Mutating a minibinder against a DUF3343 protein

The target was a DUF3343 domain-containing protein from Dethiosulfovibrio. Its binding site combined one face of a helix, neighbouring strands with exposed nonpolar side chains, and arginine-bearing loops.

Target sequence: MSEKAYALFQTQSDAQRLHRVLREREISHDVSPTPRDLSRSCGMALRFSITEVTAVSRIAESIKVPIEIAKSPDPPRLGKSSSINVPV

Starting 64-residue minibinder: PSIVEEILEILKEGAEFLIEFIRAYERDYDINDPETRRELRRFIEEFLRELAEYIRERLREILQ

Here is the predicted structure of the unmutated complex.
């Protein structure tokens, strides 16, 4: 289970531009929906290993694509048992 | 680099990006949910609009 980070964008064109350069530089990443709790940003994001954050950020700066980094939350609990008395 | 080659490359890269997005969206969300389907449609429409505007901008520069 590797930790993931997201690059968030102002426009879909910016996401596509960074995606292209990351592919050219062979930096592993995926196109991903922007997490819904961040719905004010562009709906398309790039997802990558947290170990790539520095490289992605440097490339984004070099091509003048503004990004915001959002790190993945704690891993989801696997196989959640239902609980009649779940704490809030 | 001809005009045709540049437009084809833009379209190829755009289609690949959109396909990756749609596949990820279908994996992460329940596509049977009407709100999810409406959201996906909005994102695809926005992407296609922005791609078309990018192509128009490139054509203005090339044909200047």
């Amino acid at each position: 289970m590797s930790e993931k980070a997201y690059a968030l964008f102002q426009t879909q064109s910016d996401a596509q531009r960074l995606h292209r350069v990351l592919r050219e530089r062979e930096i592993s990443h995926d196109v991903s929906p922007t997490p819904r709790d961040l719905s004010r940003s562009c709906g398309m994001a790039l997802r990558f290993s947290i170990t790539e954050v520095t490289a992605v950020s440097r490339i984004a700066e070099s091509i003048k694509v503004p990004i915001e980094i959002a790190k993945s939350p704690d891993p989801p609990r696997l196989g959640k048992s239902s609980s009649i008395n779940v704490p809030v | 680099p001809s005009i045709v080659e540049e437009i084809l490359e833009i379209l190829k890269e755009g289609a690949e990006f959109l396909i990756e997005f749609i596949r990820a969206y279908e994996r992460d969300y329940d596509i049977n949910d009407p709100e999810t389907r409406r959201e996906l449609r909005r994102f695809i429409e926005e992407f296609l609009r922005e791609l078309a505007e990018y192509i128009r901008e490139r054509l203005r520069e090339i044909l200047q």

All structures and effects on binding described here were predicted by a model, not measured in a laboratory.

The first candidate carried Ala24Ser + Glu50His. Binder Ala24 grazed the target's Val31–Pro33 strand, while Glu50, on the second helix, hydrogen-bonded to target Ser13 and the backbone of Gln12 and Ser13. Predicted affinity was essentially unchanged, so the starting sequence remained the working design. Ser24 bonded to the target's Val31 backbone and His50 merely rested against Ser13, so a gain may have offset a loss.

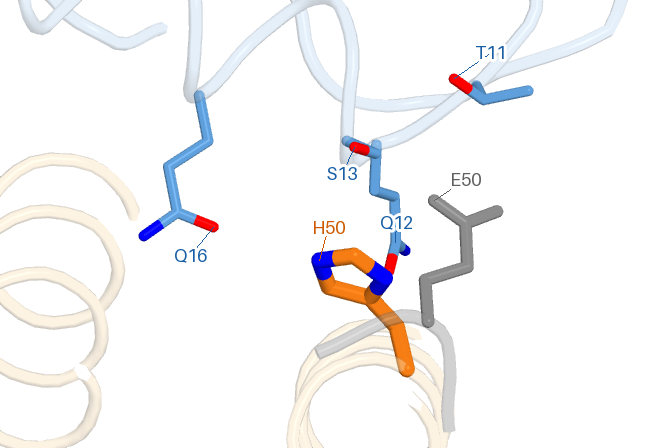
Glu50His near target Thr11, Gln12, Ser13 and Gln16, with the old side chain gray, the new one orange and target residues blue. Only one of the repeated predictions is pictured each time, with dashes for its possible hydrogen bonds; the description keeps to bonds found in a majority of the models.

Next came Gly14Phe + Phe47Gly + Leu59Ile. Gly14 brushed target Gln16, Phe47 lay against target Gln12, Gln16 and Met44, and Leu59 had no lasting contact. The candidate ranked worse and was dropped. It could not be placed reliably on the target, plausibly because the Phe47 ring was gone, although that mutation was not tested alone.

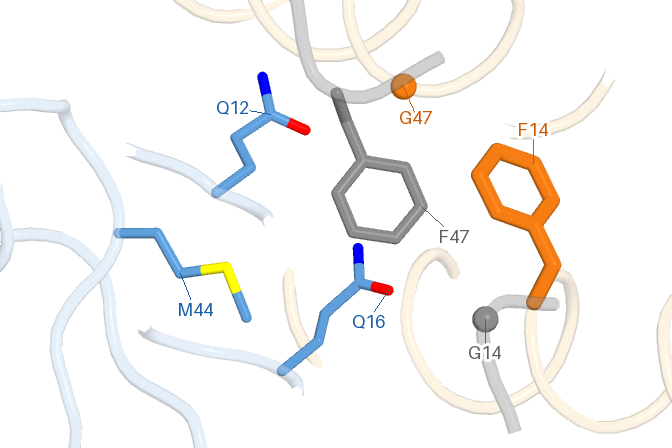
Phe47Gly and Gly14Phe beside target Gln12, Gln16 and Met44.

Glu13Gln + Glu16Asp + Tyr25Trp altered the first helix. The glutamates formed salt bridges with target Arg20 and Arg23, respectively, and Tyr25 touched target Pro33 and hydrogen-bonded to Arg36. The set was predicted to diminish binding and was discarded. No dependable complex emerged, leaving disrupted arginine contacts as only a possible cause.

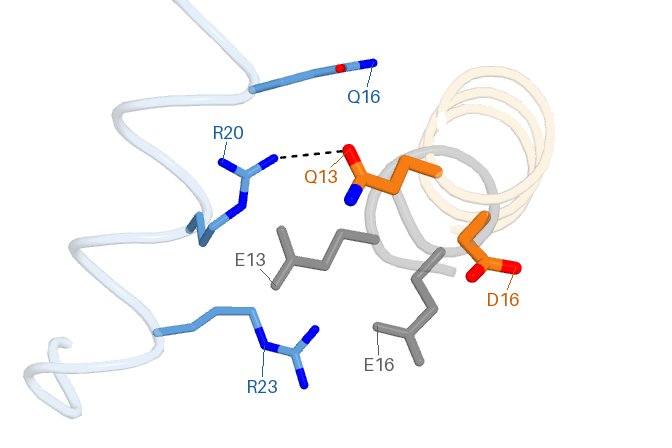
Glu13Gln and Glu16Asp with target Gln16, Arg20 and Arg23.

Glu13Val + Glu39Asn + Phe47Arg replaced the salt-bridge partners of target Arg20 and Arg36, along with the ring against target Met44. It underperformed in silico and was set aside. Its placement was uncertain, but removing two acids and adding an arginine would probably suit this arginine-rich site poorly.

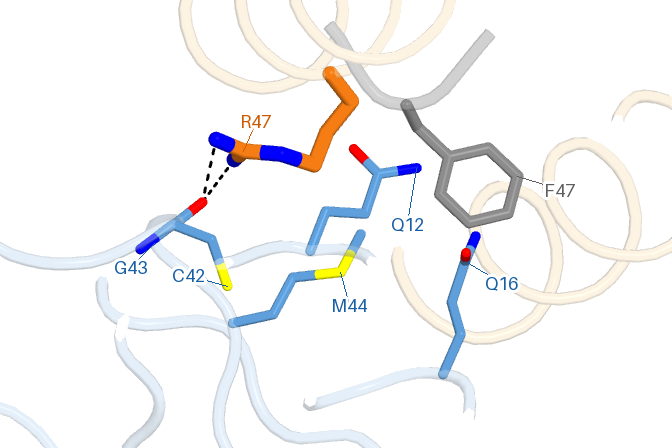
Phe47Arg among target Gln12, Gln16, Gly43 and Met44.

Thr36Asn + Glu50Gly changed two hydrogen-bonding residues on the second helix, Thr36 facing target Arg36 and Glu50 facing target Gln12 and Ser13. Predicted affinity rose sharply, and this became the working design. Asn36 kept the arginine bond, whereas Gly50 only skimmed target Ser13. Binder Glu20 traded its salt bridge with target Arg23 for a bond to the Val31 backbone. These contacts do not readily explain so large a gain, and neither mutation can be credited alone.

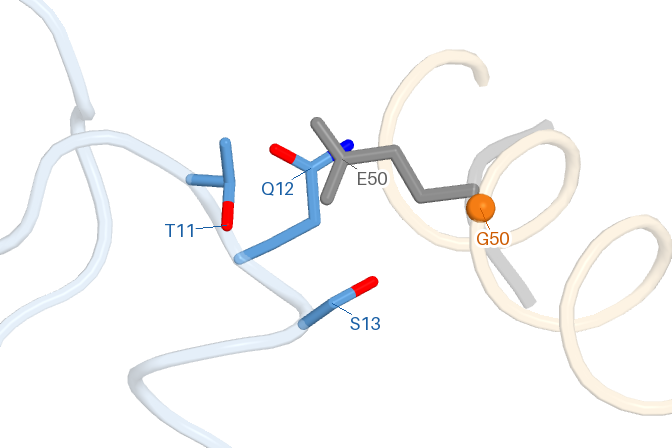
Glu50Gly beside target Thr11, Gln12 and Ser13.

Glu45Arg reversed a charge on the second helix that had no regular partner on the target. It ranked about level and was not kept. The arginine likewise stayed clear of the interface.

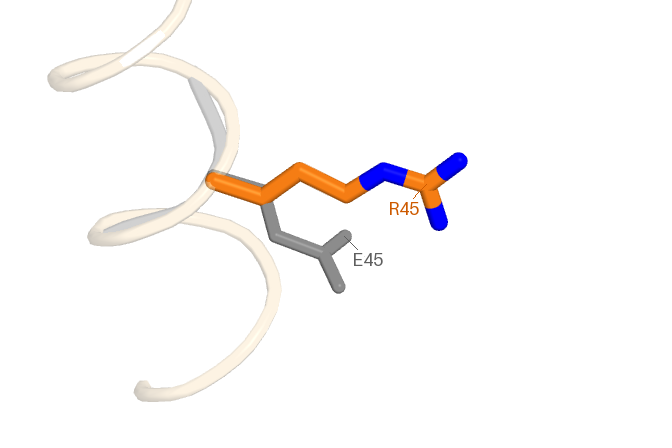
Glu45Arg, with the old binder overlaid on the new pose and no target residue near enough to draw.

Glu13Asp shortened the acid that leaned on target Arg20 and paired with its charge. The prediction hardly moved, and Glu13 stayed. Aspartate preserved the salt bridge, suggesting that either length could serve.

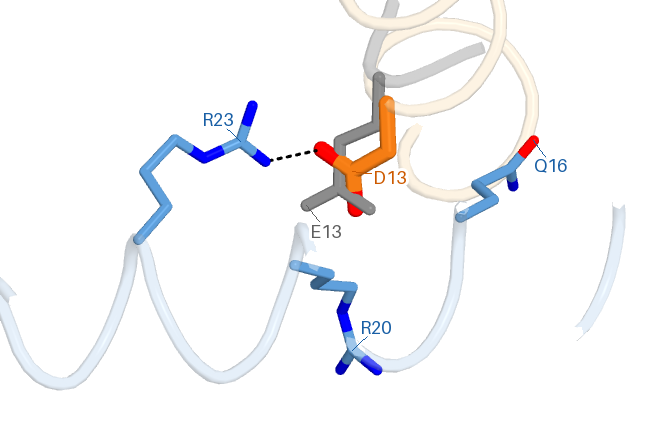
Glu13Asp with target Gln16, Arg20 and Arg23.

Glu39Asp similarly shortened the acid paired with target Arg36. This candidate came out behind in the prediction and was rejected. Asp39 made no persistent contact, so the salt bridge probably needed glutamate's extra methylene group for reach.

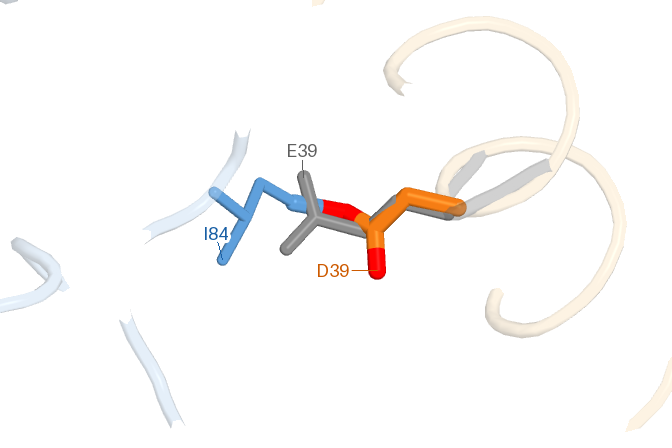
Glu39Asp near target Ile84, with the old binder overlaid on the new pose.

Asp28Val changed a residue at the end of the first helix that lightly touched target Ser32 and Pro33. It was predicted to boost binding and joined the working design. Val28 settled against Pro33, whose nonpolar ring likely suited a small hydrocarbon better than a carboxylate. New hydrogen bonds also linked binder Glu20 to target His19, and binder Phe43 and Glu46 to target Gln12.

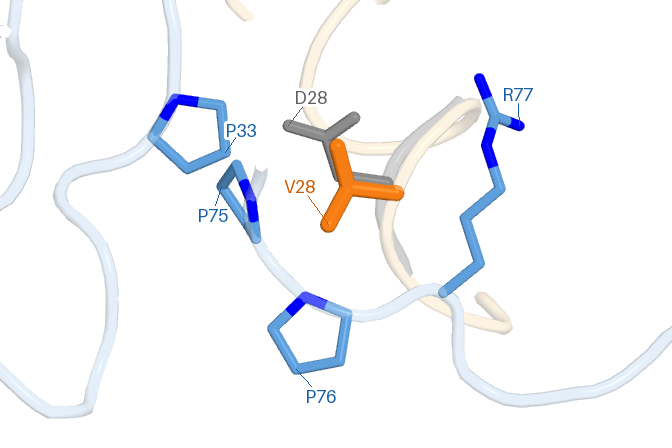
Asp28Val near target Pro33, Pro75, Pro76 and Arg77, with the old binder overlaid on the new pose.

Leu18Phe + Asn32His replaced a first-helix leucine that just reached target Met44 and a loop residue without a steady partner. The pair ranked far worse and was abandoned. Neither new side chain engaged the target, and the second helix lost hydrogen bonds to target Gln12. A bulkier residue 18 may have shifted the helices, though the loop mutation could also have contributed.

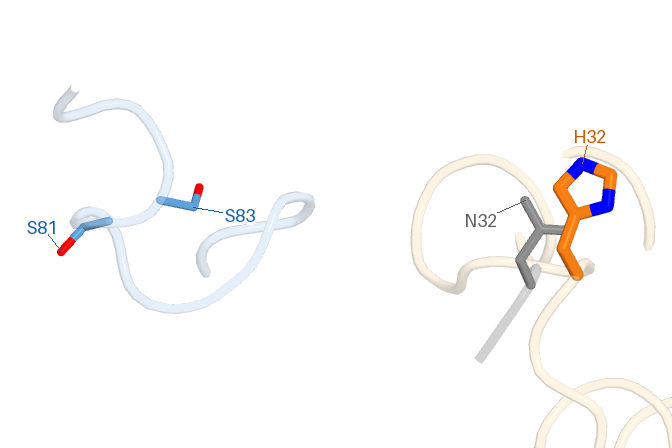
Asn32His near target Ser81 and Ser83.

Phe43Asp + Glu46Gln + Gly50Glu ran along the second helix. Phe43 lay against target Gly43 and made a backbone hydrogen bond with target Gln12, Glu46 also bonded to Gln12, and Gly50 had no stable contact. The candidate outperformed the working design in silico and replaced it. Asp43 made only glancing contacts, Gln46 rested on target Gln12, and the restored Glu50 touched target Thr11 and regained its original hydrogen bonds. A carboxylate suits the exposed backbone amides at the start of a helix, as near target Gln12 and Ser13. Its share of the gain is uncertain, however, since an earlier candidate had advanced while losing it.

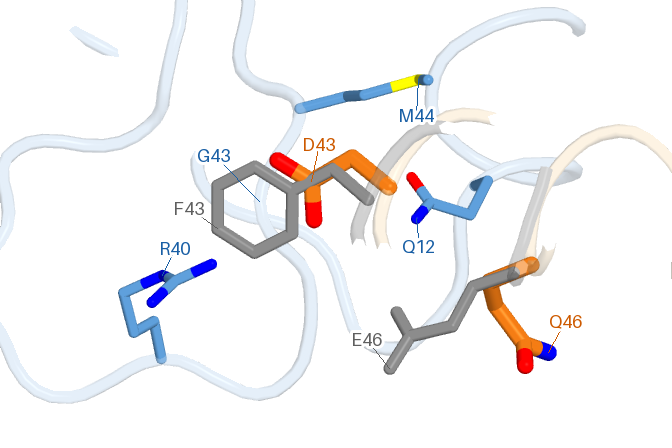
Phe43Asp and Glu46Gln with target Gln12, Arg40, Gly43 and Met44.

Tyr25Glu + Tyr29Thr + Glu50Asp exchanged two tyrosines that contacted target Pro33 and Arg36, and shortened the acid bonded to target Gln12 and Ser13. Predicted affinity fell steeply, and the mutations were dropped. No reliable binding arrangement was found. Losing both rings around the proline is a reasonable explanation, but cannot be separated from the change at binder position 50.

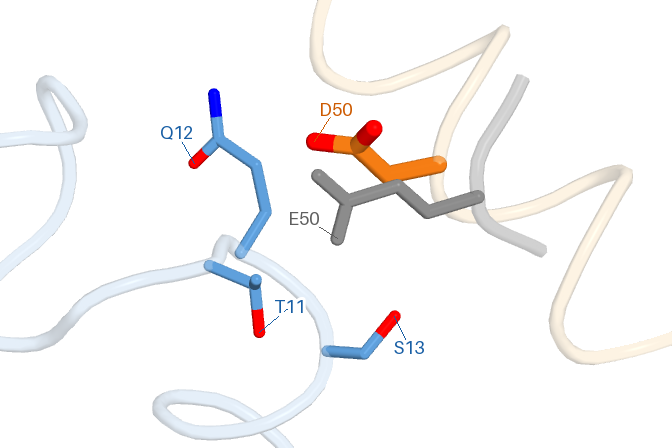
Glu50Asp beside target Thr11, Gln12 and Ser13, with the candidate overlaid on the earlier design's pose.

Val4Arg introduced a charge early in the first helix, where valine lay outside the interface. The ranking was much the same, and Val4 was retained. Arg4 found no consistent partner either.

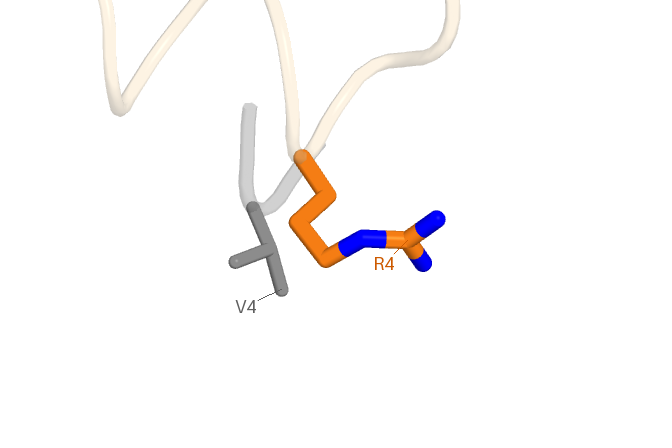
Val4Arg, with no target residue near enough to draw.

Gly14Phe + Ile44Val enlarged the glycine near target Gln16 and trimmed an isoleucine that made no sustained contact. The pair finished about even in the prediction and was not adopted. Phe14 lay against target Gln16 while binder Phe47 lost that contact, and binder Glu13 switched from target Arg20 to Arg23, so the exchanges may have cancelled. Tolerance of Phe14 here also cast more suspicion on Phe47Gly in the second candidate.

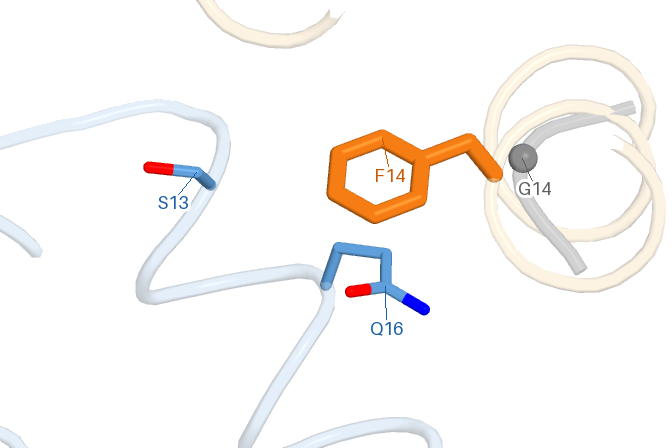
Gly14Phe beside target Ser13 and Gln16.

In Phe21His + Asn36Leu + Leu51Met, the original Phe21 covered target Val31, Ser32, Pro33 and Met44, Asn36 bonded to target Arg36, and Leu51 had no regular contact. This candidate came out far behind in the prediction and was discarded. His21 held only target Met44, Leu36 could not keep the hydrogen bond, and binder Phe17 and Phe47 both lost Met44. A smaller, polar ring may have loosened the whole aromatic cluster, although the mutations were not separated.

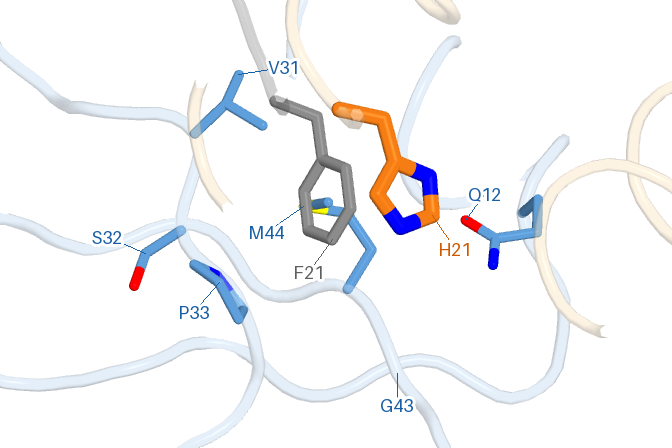
Phe21His among target Val31, Ser32, Pro33 and Met44.

Leu18His changed only the leucine at the fringe of target Met44. It was predicted to diminish binding greatly, so Leu18 stayed. His18 had no steady target contact, but so slight a loss hardly explains the result. Leucine may instead support the binder's own packing behind the aromatic cluster, which would also fit the candidate containing Leu18Phe.

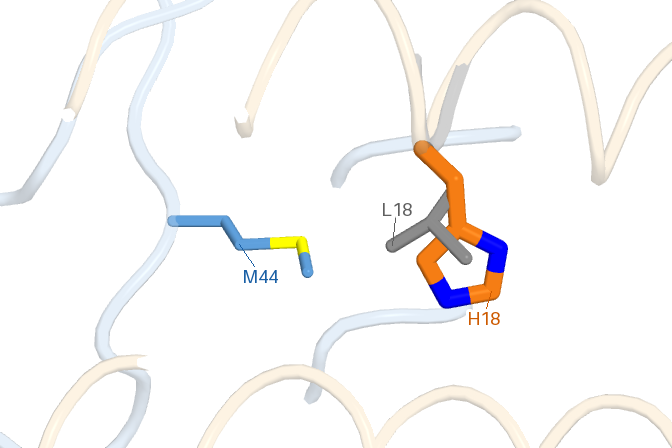
Leu18His near target Met44.

The best design was therefore the starting binder with Asp28Val + Thr36Asn + Phe43Asp + Glu46Gln, position 50 having returned to glutamate. It ranked far better than the start, and its interface was predicted with confidence.

Final sequence: PSIVEEILEILKEGAEFLIEFIRAYERVYDINDPENRRELRRDIEQFLRELAEYIRERLREILQ

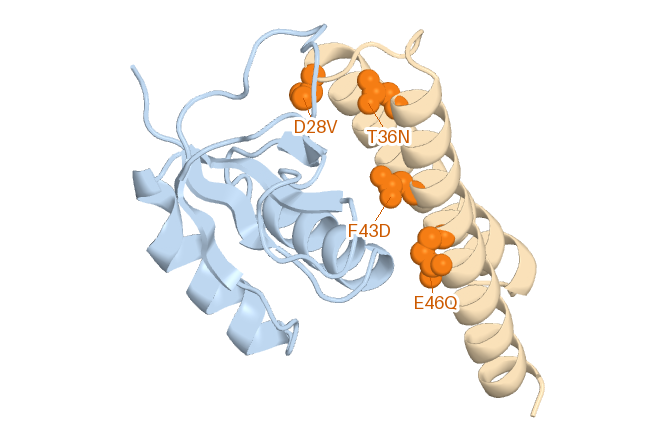
The final complex, with the target pale blue, the binder pale orange and side chains that differ from the start as orange spheres.

For this target, the predictions favour a nonpolar centre in which binder Phe17, Phe21 and Phe47 surround target Met44, with leucine kept at binder position 18. Around target Pro33 they favour binder Tyr25 and Tyr29 together with Val28, the only mutation that improved the ranking by itself.

At the polar edges, the favoured binder offers an acid of either length at position 13 to target Arg20, Glu20 to target His19, and Asn36 and the longer acid Glu39 to target Arg36. Binder Gln46 and Glu50 meet the target near Gln12, although position 50 accepted other residues and position 43 did not need its ring. Arginine at the outlying binder positions 4 and 45 brought no predicted benefit. The predictions argue most directly against shortening Glu39 or placing histidine at position 18 and, from combined mutations only, against replacing the aromatic residues that cover target Met44 and Pro33.